Student: The target is ribosome-binding factor A from an unclassified Candidatus Bipolaricaulota bacterium.

Target sequence: MGARGPVKSEKTRRRLAAEIRRLLAEILEFEVKDPALREAPPTVMEVVLTADAQRATVYVYVDGEAQTRQAALAALNHDKGYLRTQLARRLHVRRVPELLFQLDDTLDRALRLEELFDEHSE

Starting nanobody, numbered sequentially: QVQLQESGGGLVQPGGSLRLSCAASGRTYSMNTMGWFRQAPGKGREFVASIVWKHGLTDYTDSVKGRFTISRDNAKNTMYLQMNNLKPEDTATYYCARNVFFARRLDEDEVTHWGQGTQVTVSS

Predicted complex (target, then binder):
């Protein structure tokens, strides 16, 4: 029987995800020196936790062409141990989630459609 | 290092207009949220307006809707607040604000960068 952490309430998970989003963004802005991340800085878009809050998927947006975006993602994955360590220093939980970085293509597209409807409805 | 510099404040009569500017220097993020907060003497700092940088999606506090317009000029890395039909209640120090992550709303406790503030005084 694999022992996973207890299921967290949805409210607790949303609060933790919002805190992780803010803290990671601050770490990326103020602490990270990796040239690949400074040159093509990712924006944290959304953090989604598993039910037990042991893993966090971090969706990021990166400006540029596919090659530039994939290089930034590779740098995030290369640095994720460091990023998790920095998060652990700031996050007040018993166990800091493991981080998984993914590019966000869906939310950016949805926001673009929202922008178009707002312009035409005005 | 990101720095925010406000300008355009001043003294104006009720019904007048001002345009505030916030120039950002340093690295920019296309998918962040910038905005304006204001603080009247003896009061807490309150949200005025925000804009999602890449998409131009805006939000306003109710008391300024229809009178204030937030905008940005990406080429100049500058955000603006056009304030029309100013009222004595709009008297405050106005602060440029920015986070470095995506959010549709700009919450004061999530702001990562603040400007120094510019005074707007609406007085007859």
């Amino acid at each position: 029987m694999g022992a996973r952490g207890p299921v967290k309430s949805e409210k607790t998970r949303r609060r933790l995800a919002a805190e992780i989003r803010r803290l990671l963004a601050e770490i990326l802005e103020f602490e990270v020196k990796d040239p690949a991340l400074r040159e093509a800085p990712p924006t944290v878009m959304e953090v989604v936790l598993t039910a037990d809050a042991q893993r966090a998927t971090v969706y990021v947006y990166v400006d540029g062409e596919a090659q530039t975006r994939q290089a930034a993602l590779a740098a995030l994955n290369h640095d994720k141990g460091y990023l998790r360590t920095q998060l652990a220093r700031r996050l007040h939980v018993r166990r800091v989630p493991e981080l998984l970085f993914q590019l966000d293509d869906t939310l950016d597209r949805a926001l673009r459609l929202e922008e178009l409807f707002d312009e035409h409805s005005e | 290092q990101v720095q925010l510099q406000e300008s355009g404040g001043g003294l104006v009569q009720p019904g007048g207009s001002l345009r505030l500017s916030c120039a950002a220097s340093g690295r920019t993020y296309s998918m962040n949220t910038m905005g304006w907060f204001r603080q009247a003497p003896g009061k807490g700092r309150e949200f005025v307006a925000s804009i999602v940088w890449k998409h131009g999606l805006t939000d306003y506090t109710d008391s300024v809707k229809g009178r204030f317009t937030i905008s940005r000029d990406n080429a100049k890395n500058t955000m603006y607040l056009q304030m029309n039909n100013l009222k004595p209640e709009d008297t405050a120090t106005y602060y440029c604000a920015r986070n470095v992550f995506f959010a549709r709303r700009l919450d004061e406790d999530e702001v990562t960068h603040w400007g120094q503030g510019t005074q707007v005084t609406v007085s007859s």

Tutor: Every structure and binding outcome here is a computational prediction, and none has been measured.

Student: Does M to T at position 31, in CDR1, tighten or loosen the modelled complex?

Tutor: It loosens it greatly, leaving no reliable pose. Methionine lies against the target's T43, M45 and Y61, and short, branched threonine probably cannot fill that space.

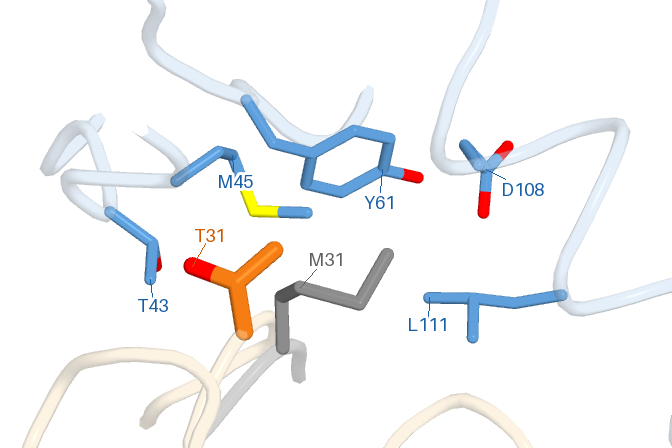
M to T at position 31 (old side chain gray, new orange), overlaid on the earlier pose by the target's T43, M45 and Y61 (blue). These views use one predicted model apiece and draw its polar contacts as dashes; a bond that most other predictions lack is treated as absent in the text.

Student: Are K to D at position 54, in CDR2, and V to P at position 100, in CDR3, a predicted improvement?

Tutor: No, a large step backward, with no dependable pose. Lysine hydrogen-bonds to the target's Y61 and forms a salt bridge with D108, which aspartate could repel. Valine rests on the target's A25 and E29, where proline might distort the loop. Either swap could be responsible.

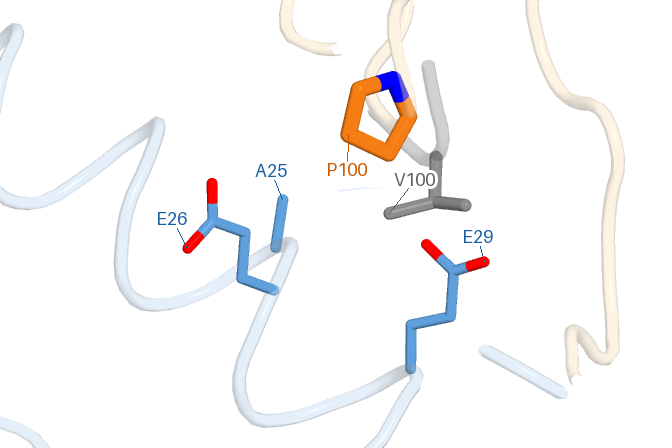
V to P at position 100, near the target's A25, E26 and E29.

Student: True or false: H to F at position 55, in CDR2, with T to D at position 112, in CDR3, barely changes predicted binding.

Tutor: False; it deteriorates sharply. Histidine hydrogen-bonds to the target's D108 and touches L111, R112 and E115, whereas phenylalanine meets Y61 and L107 in a shifted pose. Position 112 trades contact with the target's E26 for a salt bridge to R22, while the binder's R27 loses its bridge to the target's E29.

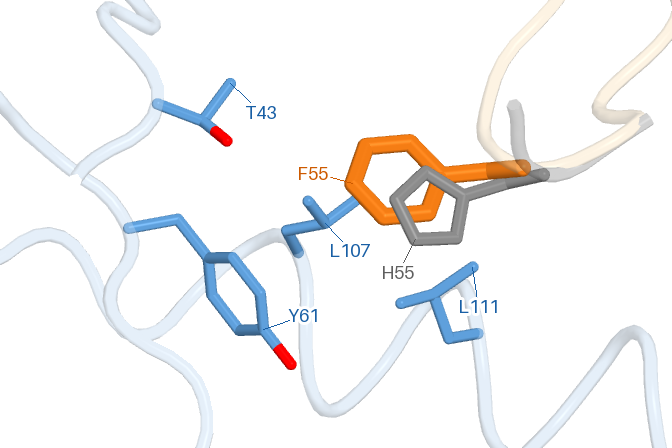
H to F at position 55, with the old binder overlaid on the new pose, near the target's Y61, L107 and L111.

Student: What does L to E at position 57, in CDR2, do to the modelled complex?

Tutor: It loosens it. Leucine leans on the target's E114 and E115, while glutamate makes no lasting contact, probably because like charges repel.

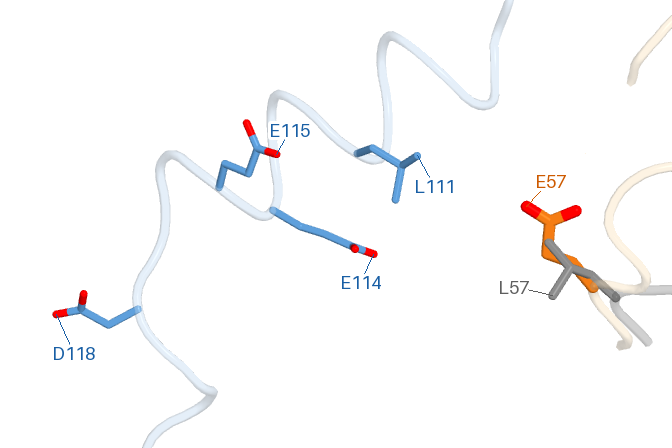
L to E at position 57, near the target's E114 and E115.

Student: Is the mutant with Y to L at position 29, in CDR1, and F to G at position 101, in CDR3, predicted to beat the best design so far?

Tutor: No, it falls far behind and has no convincing pose. Leucine cannot supply tyrosine's hydrogen bond to the target's E29, and glycine removes a ring nestled against the target's R21, R22, A25 and V44. Both losses may matter.

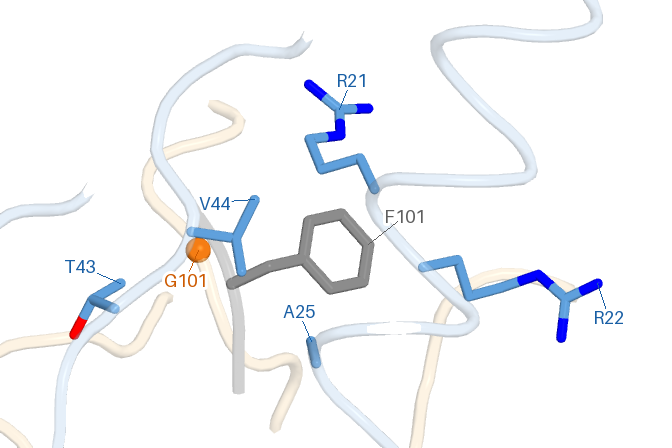
F to G at position 101, overlaid on the earlier pose by the target's R21, R22, A25 and V44.

Student: True or false: F to E at position 101 has little effect on predicted binding.

Tutor: False; it weakens greatly, and the pose becomes uncertain. Despite the target's nearby arginines, this site seems to need a broad nonpolar surface more than an opposite charge.

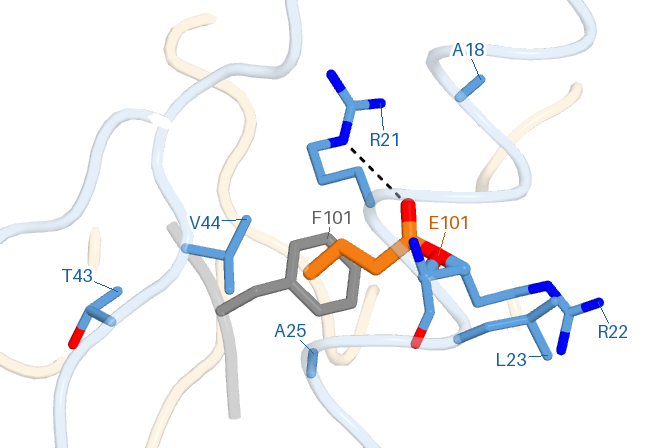
F to E at position 101, near the target's R21, R22, A25 and V44.

Student: Does F to Y at position 101 tighten or loosen the computed complex?

Tutor: It loosens it, though less than glutamate does. The ring still meets the target's R21, R22 and A25 but loses V44, suggesting that the added hydroxyl fits poorly.

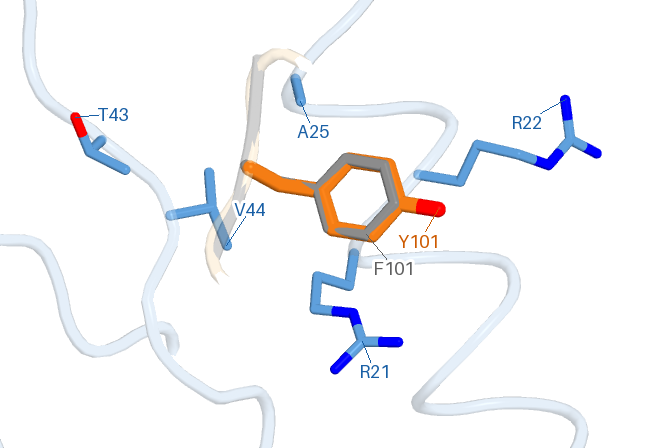
F to Y at position 101, near the target's R21, R22, A25 and V44.

Student: Is H to D at position 55 a predicted improvement?

Tutor: No, a step backward. Histidine's contacts, including the hydrogen bond to the target's D108, give way to a graze of L107. Aspartate is shorter, and the target's D108 and E115 may repel it.

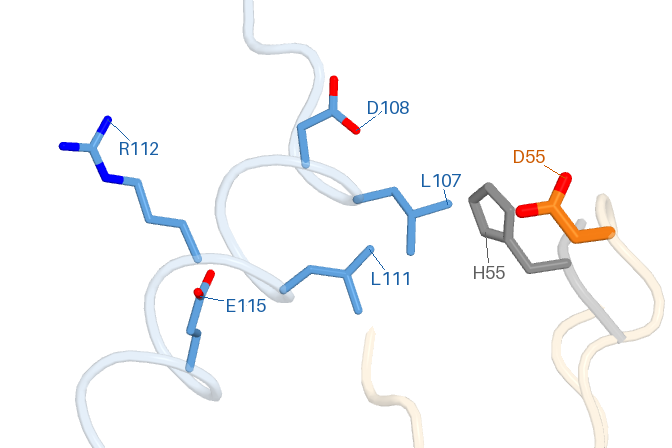
H to D at position 55, near the target's L107, D108 and E115.

Student: True or false: H to F at position 55 with F to Y at position 101 leaves predicted binding about the same.

Tutor: False; it drops steeply, with no trustworthy pose. The tyrosine swap costs less alone, so losing histidine's fit against the target's D108 and L111 probably adds to the damage.

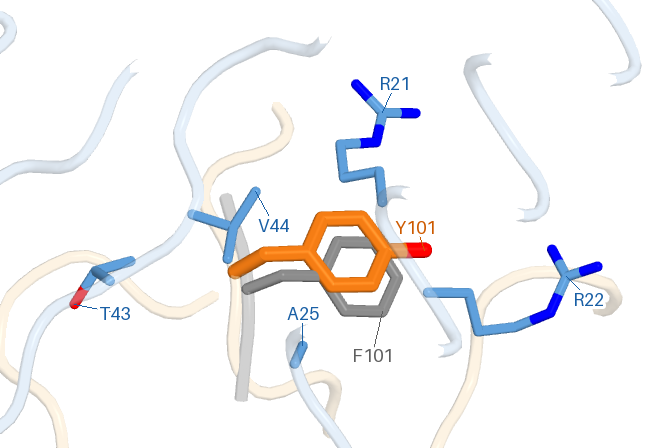
F to Y at position 101, near the target's R21, R22 and V44.

Student: Do L to Y at position 57 and F to L at position 102, in CDR3, tighten or loosen the modelled complex?

Tutor: They loosen it greatly, and no clear pose emerges. The binder's F102 covers the target's M45, L107 and L111, while its backbone hydrogen-bonds to R21 and V44. Leucine may underfill that patch, or tyrosine may crowd the target's E114 and E115.

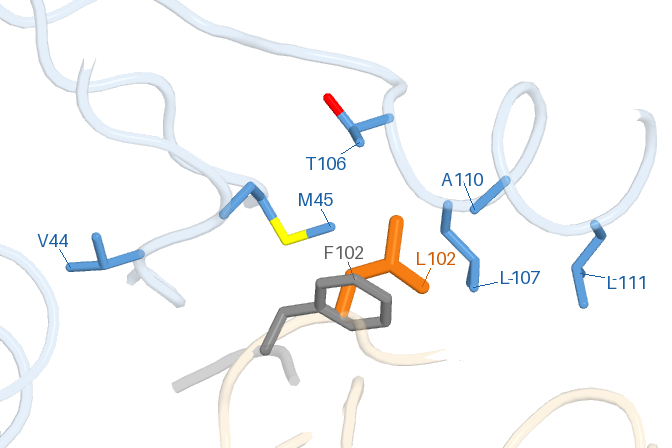
F to L at position 102, near the target's V44, M45, L107 and L111.

Student: Is H to F at position 55, alone, predicted to improve on the best design so far?

Tutor: No, it is far worse, with no settled pose. Phenylalanine cannot hydrogen-bond to the target's D108, and its larger, nonpolar ring may suit the charged surroundings poorly.

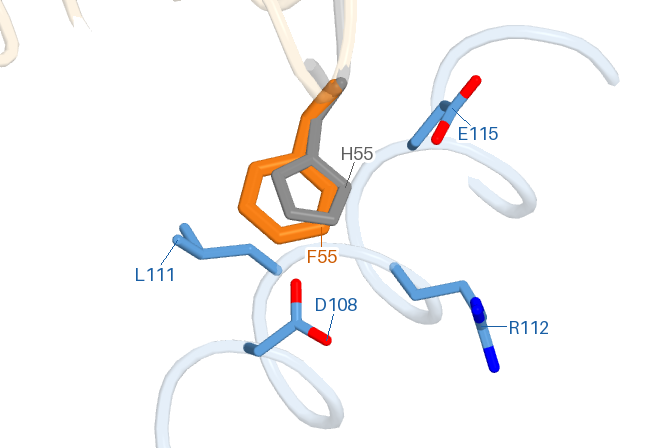
H to F at position 55, overlaid on the earlier pose by the target's D108, L111, R112 and E115.

Student: True or false: R to Y at position 27, in CDR1, with R to K at position 104, in CDR3, hardly alters predicted binding.

Tutor: False; it deteriorates badly, without a credible pose. The arginines form salt bridges with the target's E29 and E114, respectively. Tyrosine drops the charge and lysine has less reach, but their effects cannot be separated.

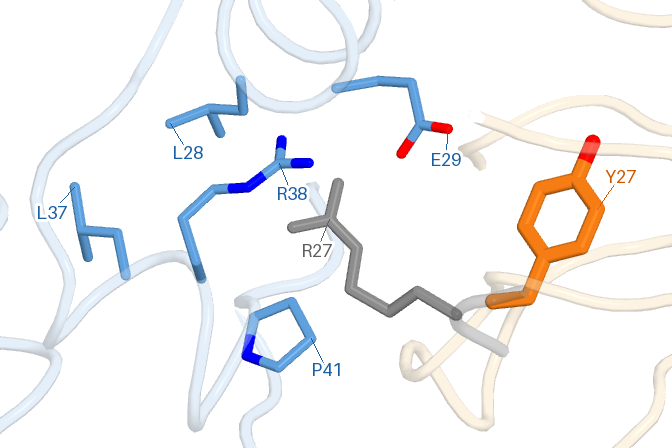
R to Y at position 27, overlaid on the earlier pose by the target's E29, R38 and P41.

Student: Does S to K at position 30, in CDR1, tighten or loosen the modelled complex?

Tutor: It tightens it, so this mutant replaces the starting nanobody as the best design so far. Serine hydrogen-bonds to the target's D63; lysine lies against it instead, and the binder's Y29 gains contact with the target's T43. Positive charge may suit this acidic spot, although no salt bridge appears.

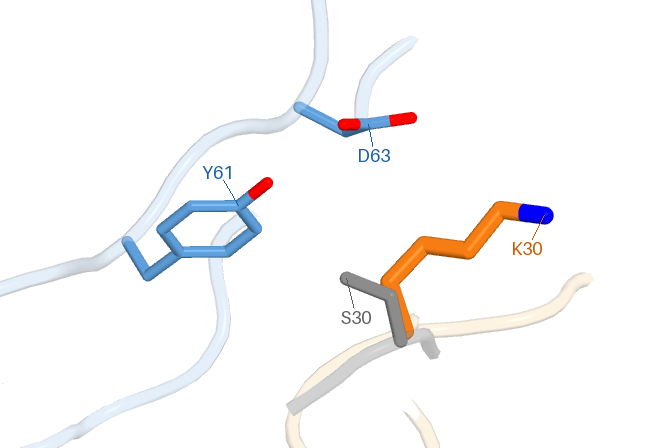
S to K at position 30, near the target's Y61 and D63.

Student: With K30 kept, are Y to D at position 29 and N to M at position 32, in CDR1, a predicted improvement?

Tutor: No, a large setback, with the pose in doubt. Tyrosine spans the target's E29, P41, P42 and T43, while asparagine only brushes T43. Aspartate plausibly loses that packing and repels the target's E29, though methionine may also contribute.

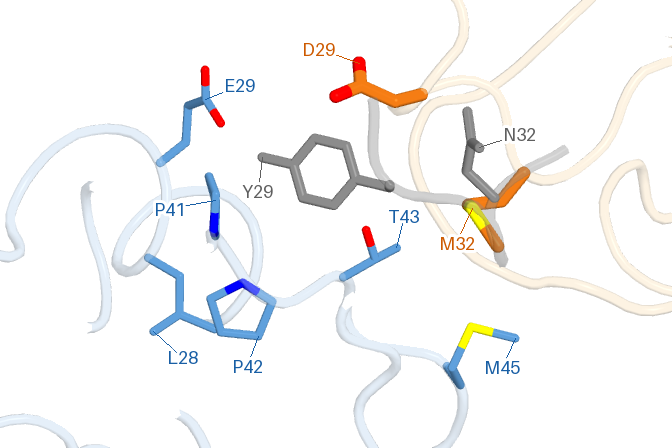
Y to D at position 29 and N to M at position 32, near the target's E29, P41 and T43.

Student: True or false: with K30 present, H to F at position 55 makes little difference to predicted binding.

Tutor: False; it again falls sharply, with no reliable pose. Histidine still hydrogen-bonds to the target's D108 and touches L111 and R112, a fit phenylalanine apparently cannot match.

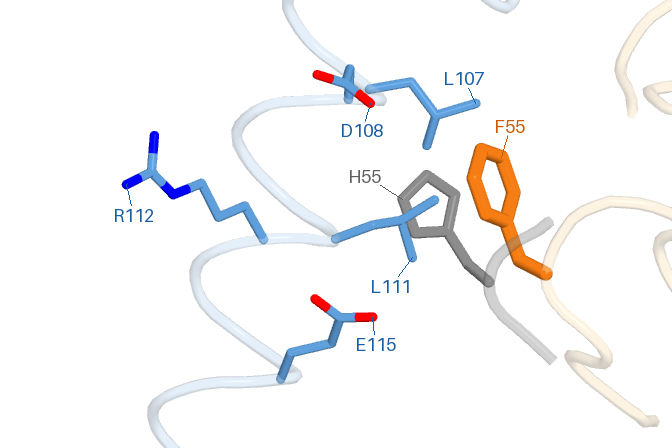
H to F at position 55, near the target's D108, L111 and R112.

Student: Do Y to G at position 29 and H to F at position 55 tighten or loosen the computed complex?

Tutor: They loosen it greatly, leaving the pose unresolved. Glycine removes the ring lying on the target's E29 and P41, but phenylalanine is so damaging alone that glycine's share is unknown.

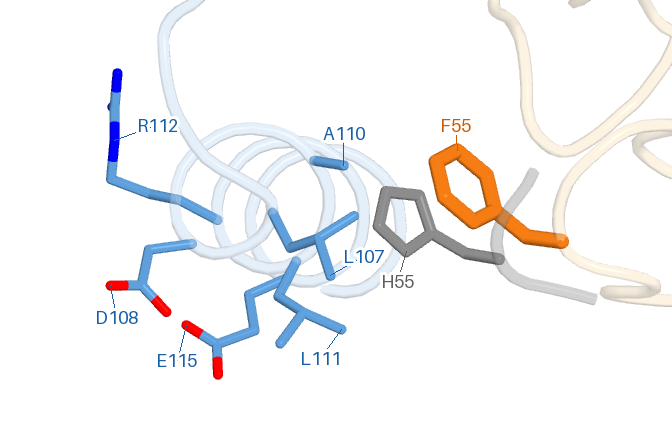
H to F at position 55, near the target's L107, D108 and L111.

Student: Are R to D at position 27 and H to Y at position 113, in CDR3, predicted to beat the best design so far?

Tutor: Yes, an improvement, and both swaps are kept. Arginine bridges to the target's E29 but sits near the like-charged R38; aspartate makes no lasting contact. Tyrosine keeps histidine's hydrogen bond to the target's E29 and adds packing on F30. Elsewhere, the binder's M31, K54 and V100 gain the target's L107, D63 and E26, respectively, while the binder's H55 loses its bond to D108 and its Y29 leaves P42 and T43. Less repulsion or better packing could explain the gain, but neither swap is tested alone.

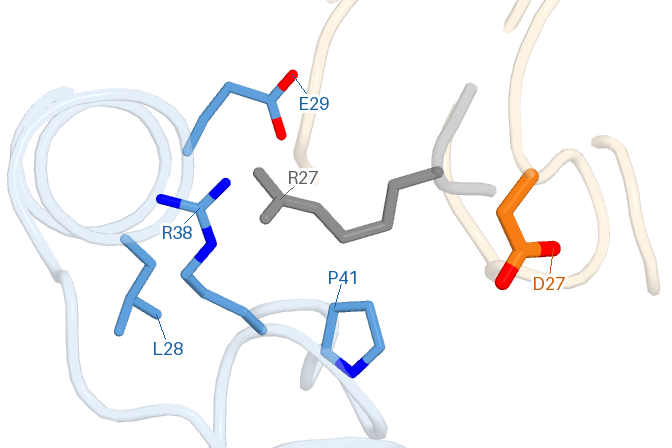
R to D at position 27, near the target's E29, R38 and P41.

Student: Which design is best overall?

Tutor: The one with S to K at position 30, R to D at position 27 and H to Y at position 113. Its predicted binding is far better than the starting nanobody's, with moderate confidence in the interface.

Final sequence: QVQLQESGGGLVQPGGSLRLSCAASGDTYKMNTMGWFRQAPGKGREFVASIVWKHGLTDYTDSVKGRFTISRDNAKNTMYLQMNNLKPEDTATYYCARNVFFARRLDEDEVTYWGQGTQVTVSS

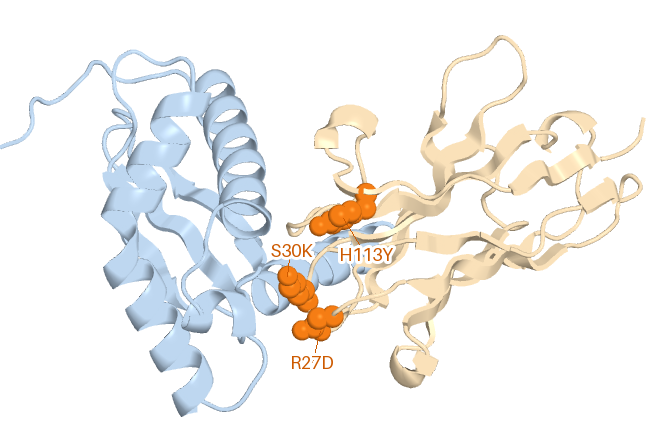
The final complex, with the target pale blue, the binder pale orange and the changed side chains as orange spheres.

Student: What does this target want from a binder?

Tutor: The predictions favor nonpolar packing at the center: methionine at binder position 31 against the target's T43, M45 and Y61, and phenylalanine at 101 against R21, R22 and A25. Histidine is preferred at 55, even though its hydrogen bond proves dispensable, and lysine is favored at 30.

The binder's V100, F102 and Y113 add packing, and its K54 and R104 pair with target acids, though none is tested alone. The predictions argue against threonine at 31, glutamate at 57, phenylalanine or aspartate at 55, and even modest polarity at 101.